# Side-chain preferences of a nanobody modelled against a DUF262 domain-containing protein

The surface that this nanobody covers on its target, a DUF262 domain-containing protein, is largely helical. Valine, isoleucine and alanine side chains form a nonpolar patch, accompanied by lysines, an arginine and a tyrosine-bearing loop near the N terminus.

Target sequence: MKEKAYCLDGYQRLAVAVVKQAVTDYEIALKKLKRNRKDIWASQMRNDCERFFEDEISMYTDIDGKAIMSAIKKRVGW

Starting nanobody: EVQLQASGGGLVQAGGSLRLSCAASGRTFDIVEMAWFRQAPGKEREFVTAINFLLNITSYTDSVKGRFTISRDNAKNTVYLEMNSLKPEDTAVYYCATANLTGSWGSSRPEDYDYWGQGTQVTVSS

Modelled complex:
């Protein structure tokens, strides 16, 4: 039985992996900063993720990186 | 807390057409994929079609290719299923479902979708 609705080529697989990793990292960083605003790792990860969404994500998707950041912030209650 | 409202079903003669709508409301800002499934009496819910907004991909199960078209409203909250050349075997309850940023994408399995609508009945008579 077919478990996949579509197959991804190598670049699409990379795009999915990169975007999902950035989303995961950003959410984790924001949650850690809610608990401890002086968390150095979380602060660096937040900055790296925001640079990715603002400057680099267009290499992988047409979705607006600012919209993704806004969605994640709302999910974590930022 | 996404709510999905599927509509547009009805009774149509074989060869006819219908357009289904799936409107999303609530916390919709992280939805990246929407899909249609259908369930005929006595059968398991089966994948029909999906659209992924992040990858700009559409996909169709073989039995509907060339007859069904999935599309998305520019406002990102509604998808449509245009069904043409309908056959009696298309008779089913049609459900829309969504996957978000952190969910599983590109799946034809119902359990991989995060939110579900209540469905709309499509009946195709001879």
């Amino acid at each position: 039985m077919k478990e996949k609705a579509y197959c991804l080529d190598g670049y699409q697989r990379l795009a999915v992996a990169v975007v999902k990793q950035a989303v995961t990292d950003y959410e984790i960083a924001l949650k850690k900063l809610k608990r401890n605003r002086k968390d150095i790792w979380a602060s660096q990860m937040r900055n790296d993720c925001e640079r990715f969404f603002e400057d680099e994500i267009s290499m992988y998707t047409d979705i607006d990186g600012k919209a993704i950041m806004s969605a994640i912030k709302k999910r974590v209650g930022w | 807390e996404v709510q999905l409202q599927a509509s547009g079903g009805g009774l149509v003669q074989a060869g006819g057409s219908l357009r289904l709508s799936c409107a999303a409301s609530g916390r919709t800002f992280d939805i990246v994929e929407m899909a249609w499934f259908r369930q005929a009496p006595g059968k398991e819910r089966e994948f029909v079609t999906a659209i992924n907004f992040l990858l700009n991909i559409t996909s169709y199960t073989d039995s509907v290719k060339g007859r069904f078209t999935i599309s998305r409203d520019n406002a990102k909250n509604t998808v449509y299923l245009e069904m043409n050349s309908l056959k009696p075997e298309d008779t089913a309850v049609y459900y829309c479902a969504t996957a978000n940023l952190t969910g599983s994408w590109g799946s034809s399995r119902p359990e991989d979708y995060d939110y579900w609508g209540q469905g709309t009945q499509v009946t195709v008579s001879s």

Residues are numbered sequentially along each chain, without an antibody numbering scheme. In the starting model, the binder's CDR1 lies against target Ala71, Lys74 and Arg75, while CDR2 reaches target Tyr6, Val16, Thr61 and Ile63. CDR3 spans the target's N-terminal loop and the helix carrying Val16, Lys20 and Val23.

Each round makes one substitution in the baseline, the best design so far. All structures and outcomes described here are computed predictions for the interface, not measurements.

## 1. Gly103Asn

Replacing Gly103 in CDR3 with asparagine is expected to reduce affinity. The glycine backbone hydrogen-bonds to target Lys20, whereas the variant cannot be placed reliably on the target. The loop may need glycine's flexibility or small size here.

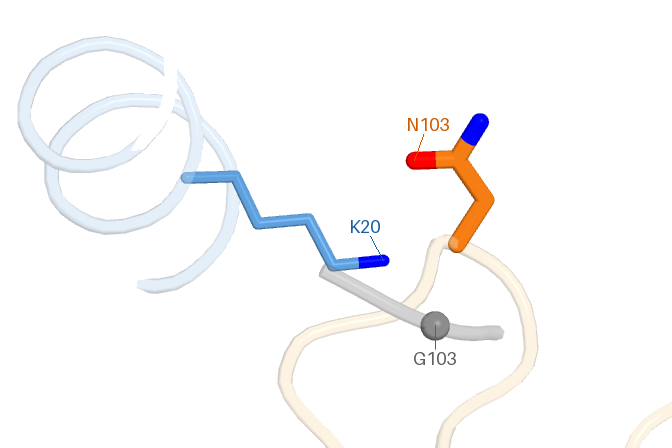
Gly103Asn laid onto the earlier pose, with the old residue in gray, the new one in orange and target Lys20 in blue. Dashes in these pictures mark polar contacts in a single prediction; some don't hold up in repeat predictions, and the text doesn't count them.

## 2. Ser107Asp

With Ser107Asp, also in CDR3, the modelled interface deteriorates. Serine only grazes target Glu3, Lys4 and Ala5, and the variant's binding mode is uncertain. Repulsion between the new carboxylate and target Glu3 is one possible cause.

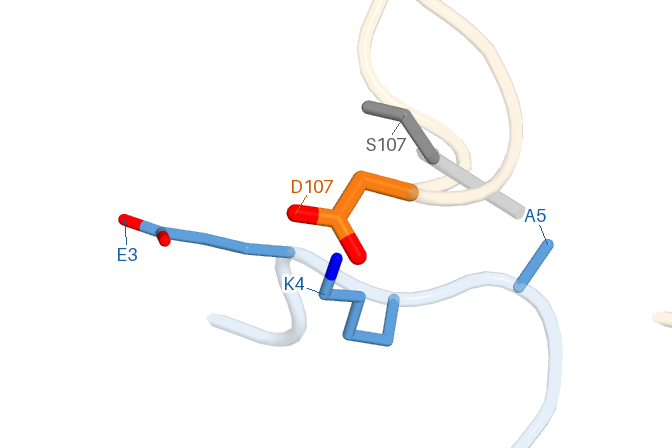
Ser107Asp laid onto the earlier pose, beside target Glu3, Lys4 and Ala5.

## 3. Ser108Asp

At the next CDR3 position, Ser108Asp is expected to enhance affinity greatly. Serine hydrogen-bonds to the backbone of target Lys2 and Lys4, and its main chain pairs with that of Glu3. Aspartate instead rests against target Ala5 and Tyr6. Elsewhere, binder Leu55 gains contact with target Tyr60, and binder Arg27 comes near the like-charged target Arg75. The benefit may therefore reflect a broader resettling of the interface. Asp108 enters the baseline.

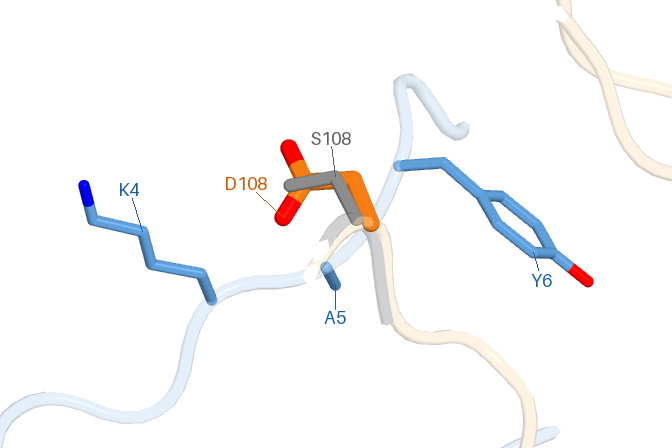
Ser108Asp with target Lys4, Ala5 and Tyr6, the old binder laid onto the new pose.

## 4. Arg109Lys

Exchanging Arg109 of CDR3 for lysine is predicted to be harmful. Arginine lies against target Lys4, but lysine merely brushes Glu3, and binder Ile57 loses contact with target Leu8. Since the charge is conserved, side-chain shape or reach probably matters.

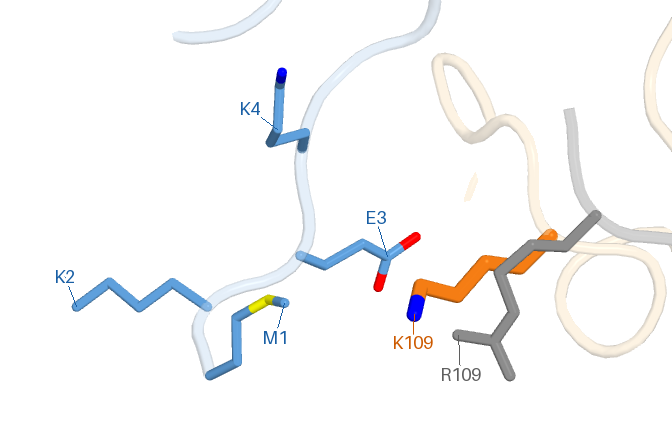
Arg109Lys beside target Met1, Lys2, Glu3 and Lys4.

## 5. Tyr113Phe

Tyr113Phe, late in CDR3, is inferior by the score. The tyrosine's marginal contact with target Tyr6 disappears, as does the packing of binder Asp108 against that ring. The hydroxyl may help organize CDR3 and so support the interface indirectly.

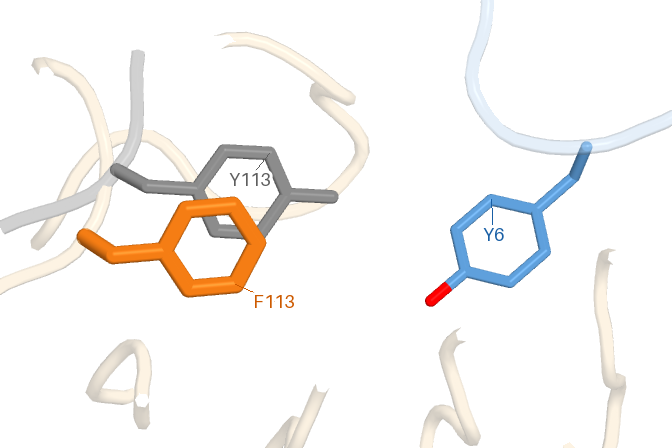
Tyr113Phe shown with target Tyr6.

## 6. Arg27Asp

The modelled interface improves when Arg27 in CDR1 becomes aspartate. Arginine sits close to target Arg75, while aspartate has no persistent target partner. Relief of charge repulsion is the likely benefit, apparently outweighing the contacts lost between binder Leu101 and target Ile68 and between binder Thr102 and target Arg75, including a hydrogen bond. Asp27 is carried forward with Asp108.

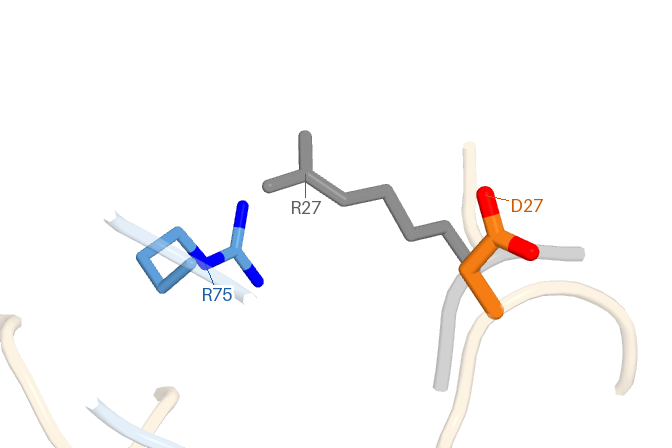
Arg27Asp shown with target Arg75.

## 7. Tyr113Leu

Leucine in place of binder Tyr113 is predicted to be very harmful. The light contact with target Tyr6 again vanishes, and binder Arg109 stops packing against target Lys4, although binder Leu101 recovers target Ile68. These modest changes hardly explain so large a penalty. Taken with the phenylalanine result, it suggests that both ring and hydroxyl support the loop.

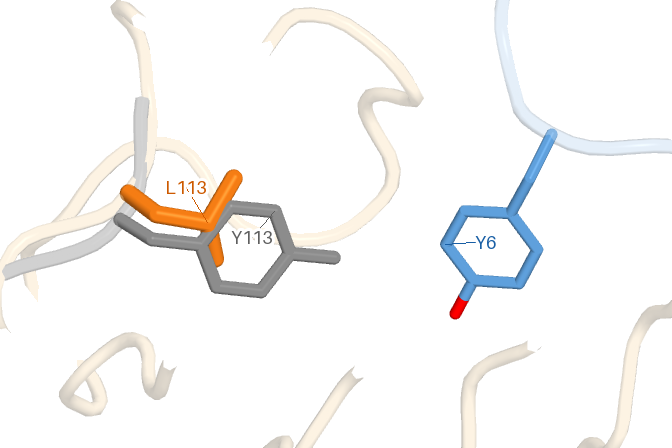
Tyr113Leu shown with target Tyr6.

## 8. Asn100Ile

Asn100Ile in CDR3 is predicted to be helpful. Both residues only skim target Arg75, but other binder side chains gain packing: Phe29 with target Arg75, Leu101 with target Ile68, and Thr102 with target Ile72. The branched, nonpolar isoleucine may steady the loops against this helix. Ile100 joins the baseline.

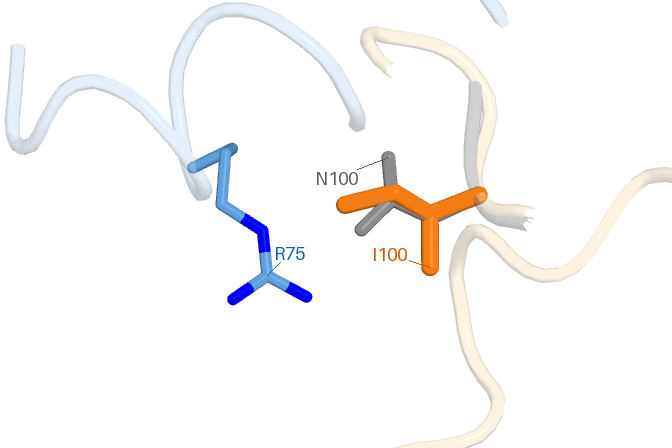
Asn100Ile near target Arg75.

## 9. Trp105Phe

Shrinking Trp105 of CDR3 to phenylalanine is expected to reduce affinity sharply. Tryptophan covers target Val16, Val19 and Lys20 and makes a backbone hydrogen bond to that lysine. The variant yields no dependable complex, suggesting that a single ring cannot replace the broad indole on this largely aliphatic surface.

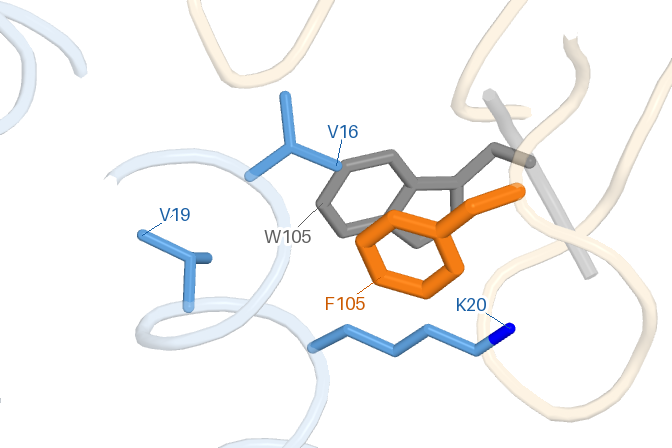
Trp105Phe with target Val16, Val19 and Lys20.

## 10. Phe29Met

The CDR1 substitution Phe29Met scores as inferior to the baseline. Phenylalanine lies across target Ala71, Lys74 and Arg75, while methionine keeps no lasting contact. A flat, rigid ring probably suits the aliphatic stems of these basic residues better than a flexible chain does.

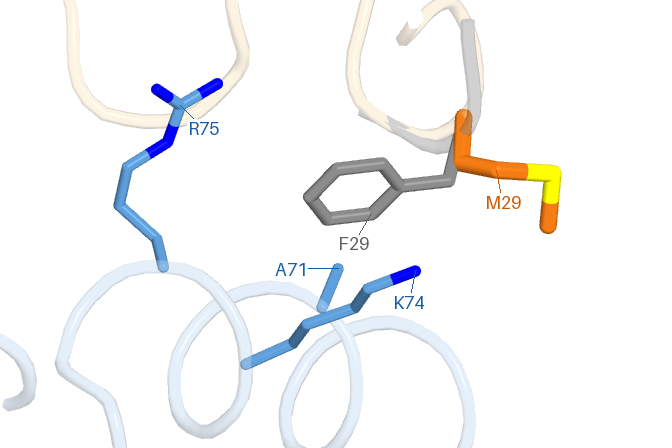
Phe29Met with target Ala71, Lys74 and Arg75.

## 11. Arg109Met

Methionine in place of binder Arg109 is predicted to be harmless, with no clear gain. In this baseline arginine only grazes target Lys4, and methionine packs against it. Positive charge thus seems dispensable here, though the lysine result shows that long side chains are not all equivalent. The baseline keeps arginine.

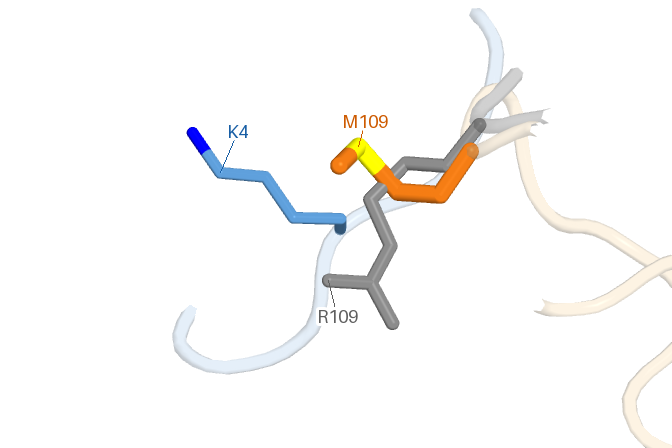
Arg109Met beside target Lys4.

## 12. Asp30Trp

The modelled interface deteriorates markedly with Asp30Trp in CDR1. Aspartate forms a salt bridge with target Arg75, which tryptophan trades for packing against Ala71, Lys74 and Arg75. Binder Phe29 also loses target Arg75, and binder Thr102 loses target Ile72. Added nonpolar surface appears to be a poor exchange for the charge pair.

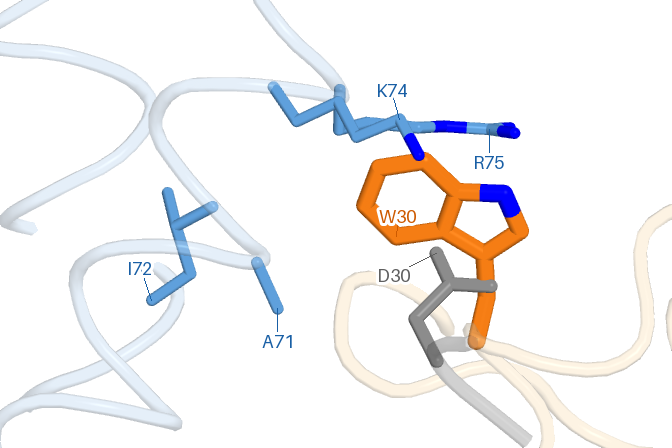
Asp30Trp with target Ala71, Ile72, Lys74 and Arg75.

## 13. Leu54Phe

Leu54Phe in CDR2 is far inferior by the score. Leucine nestles against target Thr61, Ile63 and Ile68. Phenylalanine keeps the first two and the backbone hydrogen bond to Thr61, but leaves Ile68 for Ala15, Val16 and Val19, and the nanobody shifts.

Binder Asp27 now forms a salt bridge with target Lys74, and binder Val32 meets target Ile63. However, binder Phe29 gives up target Lys74 and Arg75 for Ala67, and framework Phe47 parts from target Tyr6. The larger ring seems to gain its contacts by displacing the binder from a better overall fit.

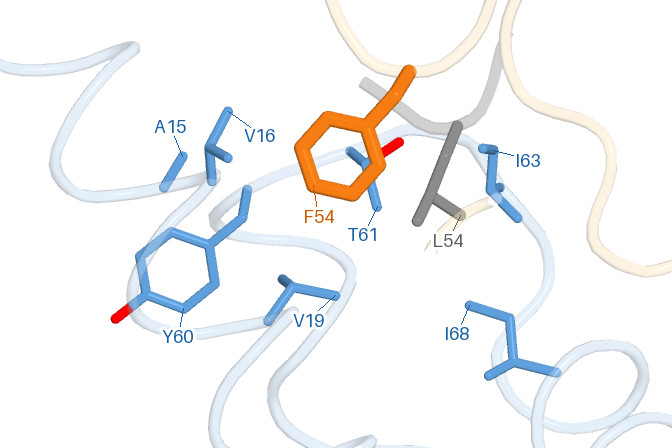
Leu54Phe among target Ala15, Val16, Val19, Tyr60, Thr61, Ile63 and Ile68.

## 14. Leu101Phe

A large reduction in affinity is expected from Leu101Phe in CDR3. Leucine contacts target Val23, Ile68 and Ile72, bridging two helices, whereas the variant has no trustworthy placement. This nonpolar site may be too tight for an aromatic ring.

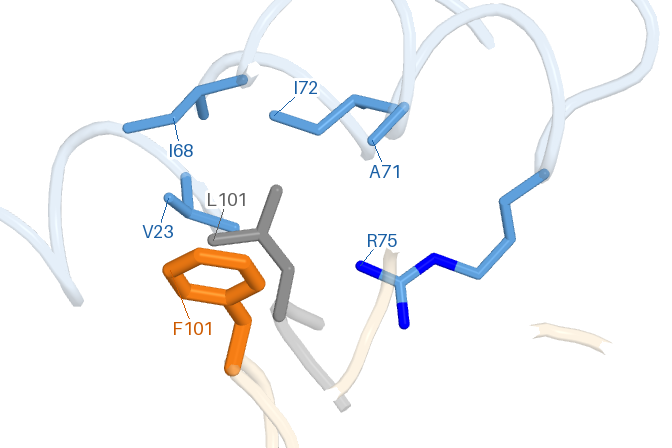
Leu101Phe with target Val23, Ile68, Ala71, Ile72 and Arg75.

## 15. Asp30Ser

Changing binder Asp30 to serine is predicted to be strongly harmful. The salt bridge to target Arg75 dwindles to a glancing contact, and binder Phe29 and Thr102 lose the same packing as with tryptophan. Similar losses from a small polar residue and a bulky one point to the missing negative charge.

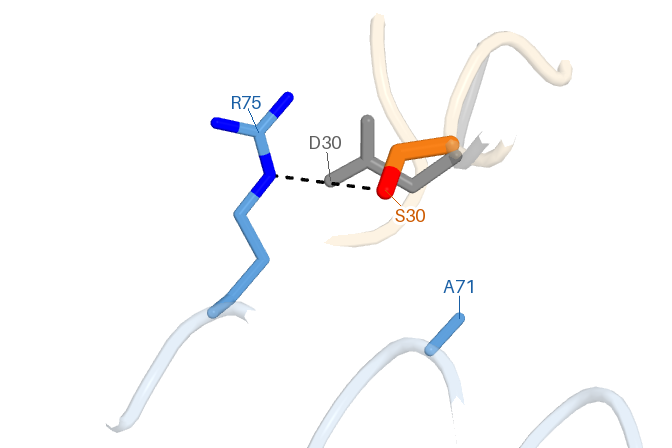
Asp30Ser near target Ala71 and Arg75.

## 16. Leu101Tyr

Tyrosine in place of binder Leu101 is much inferior by the score. Leucine's fit against target Val23, Ile68 and Ile72 gives way to a complex that cannot be modelled with confidence. As with phenylalanine, the ring is probably too bulky, and a hydroxyl offers no rescue.

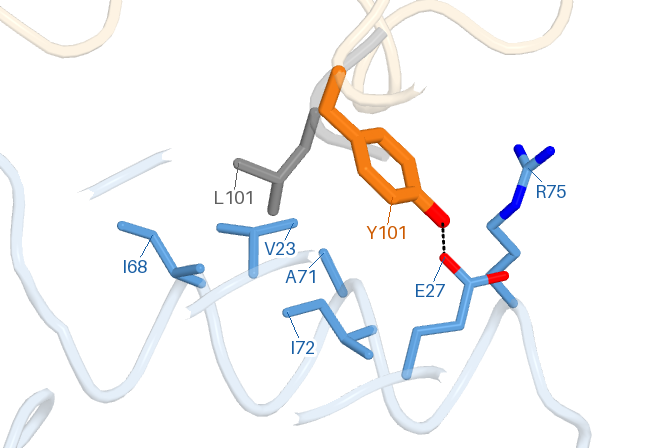
Leu101Tyr with target Val23, Glu27, Ile68, Ala71, Ile72 and Arg75.

## 17. Gly106Tyr

Gly106Tyr in CDR3 is expected to reduce affinity severely. Glycine makes only faint contact with target Ala5 and Tyr6, yet the variant's position on the target is unresolved. There may be no room for a large side chain, or the turn may require glycine's backbone freedom.

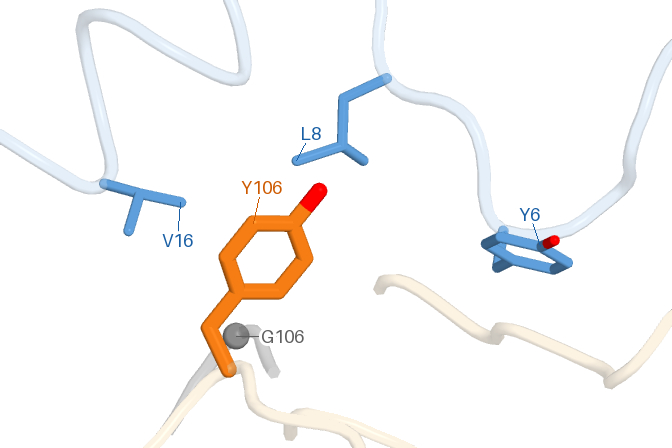
Gly106Tyr with target Tyr6, Leu8 and Val16.

## The resulting design and what the target favors

The best design combines Arg27Asp, Asn100Ile and Ser108Asp. Its interface is confidently predicted and is far superior by the score to that of the starting nanobody.

Final nanobody: EVQLQASGGGLVQAGGSLRLSCAASGDTFDIVEMAWFRQAPGKEREFVTAINFLLNITSYTDSVKGRFTISRDNAKNTVYLEMNSLKPEDTAVYYCATAILTGSWGSDRPEDYDYWGQGTQVTVSS

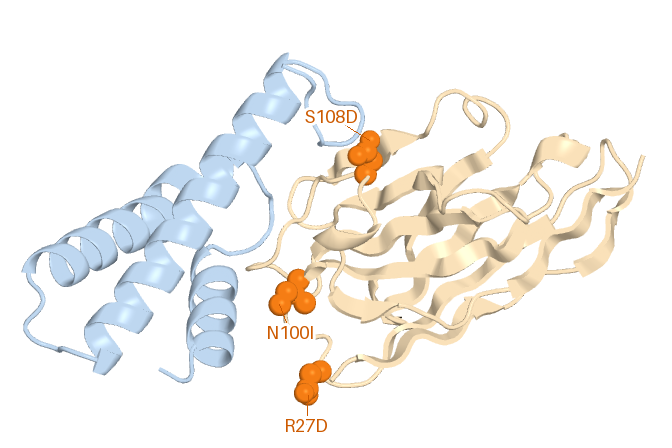
The final complex, with the target in pale blue, the binder in pale orange and the side chains of Asp27, Ile100 and Asp108 as orange spheres.

On the target's nonpolar helices, the predictions favor hydrophobic side chains of closely matched size: leucine at binder positions 54 and 101, and tryptophan at 105. Around target Arg75 they favor an aromatic Phe29, an acidic Asp30 for the salt bridge, and aspartate over arginine at position 27. Target Tyr6 is held by binder Glu33, Phe47, Ala50, Ser59 and Asp108, of which only position 108 is varied here. Binder Ile100 and Tyr113 appear to help indirectly, while position 109 tolerates methionine but fares worse with lysine.

The models argue against aromatic rings at binder positions 54 and 101, a smaller ring at 105, aspartate at 107 and loss of the charge at 30. They also favor leaving Gly103 and Gly106 in place, probably because CDR3 needs their small size or flexibility to lie against this surface.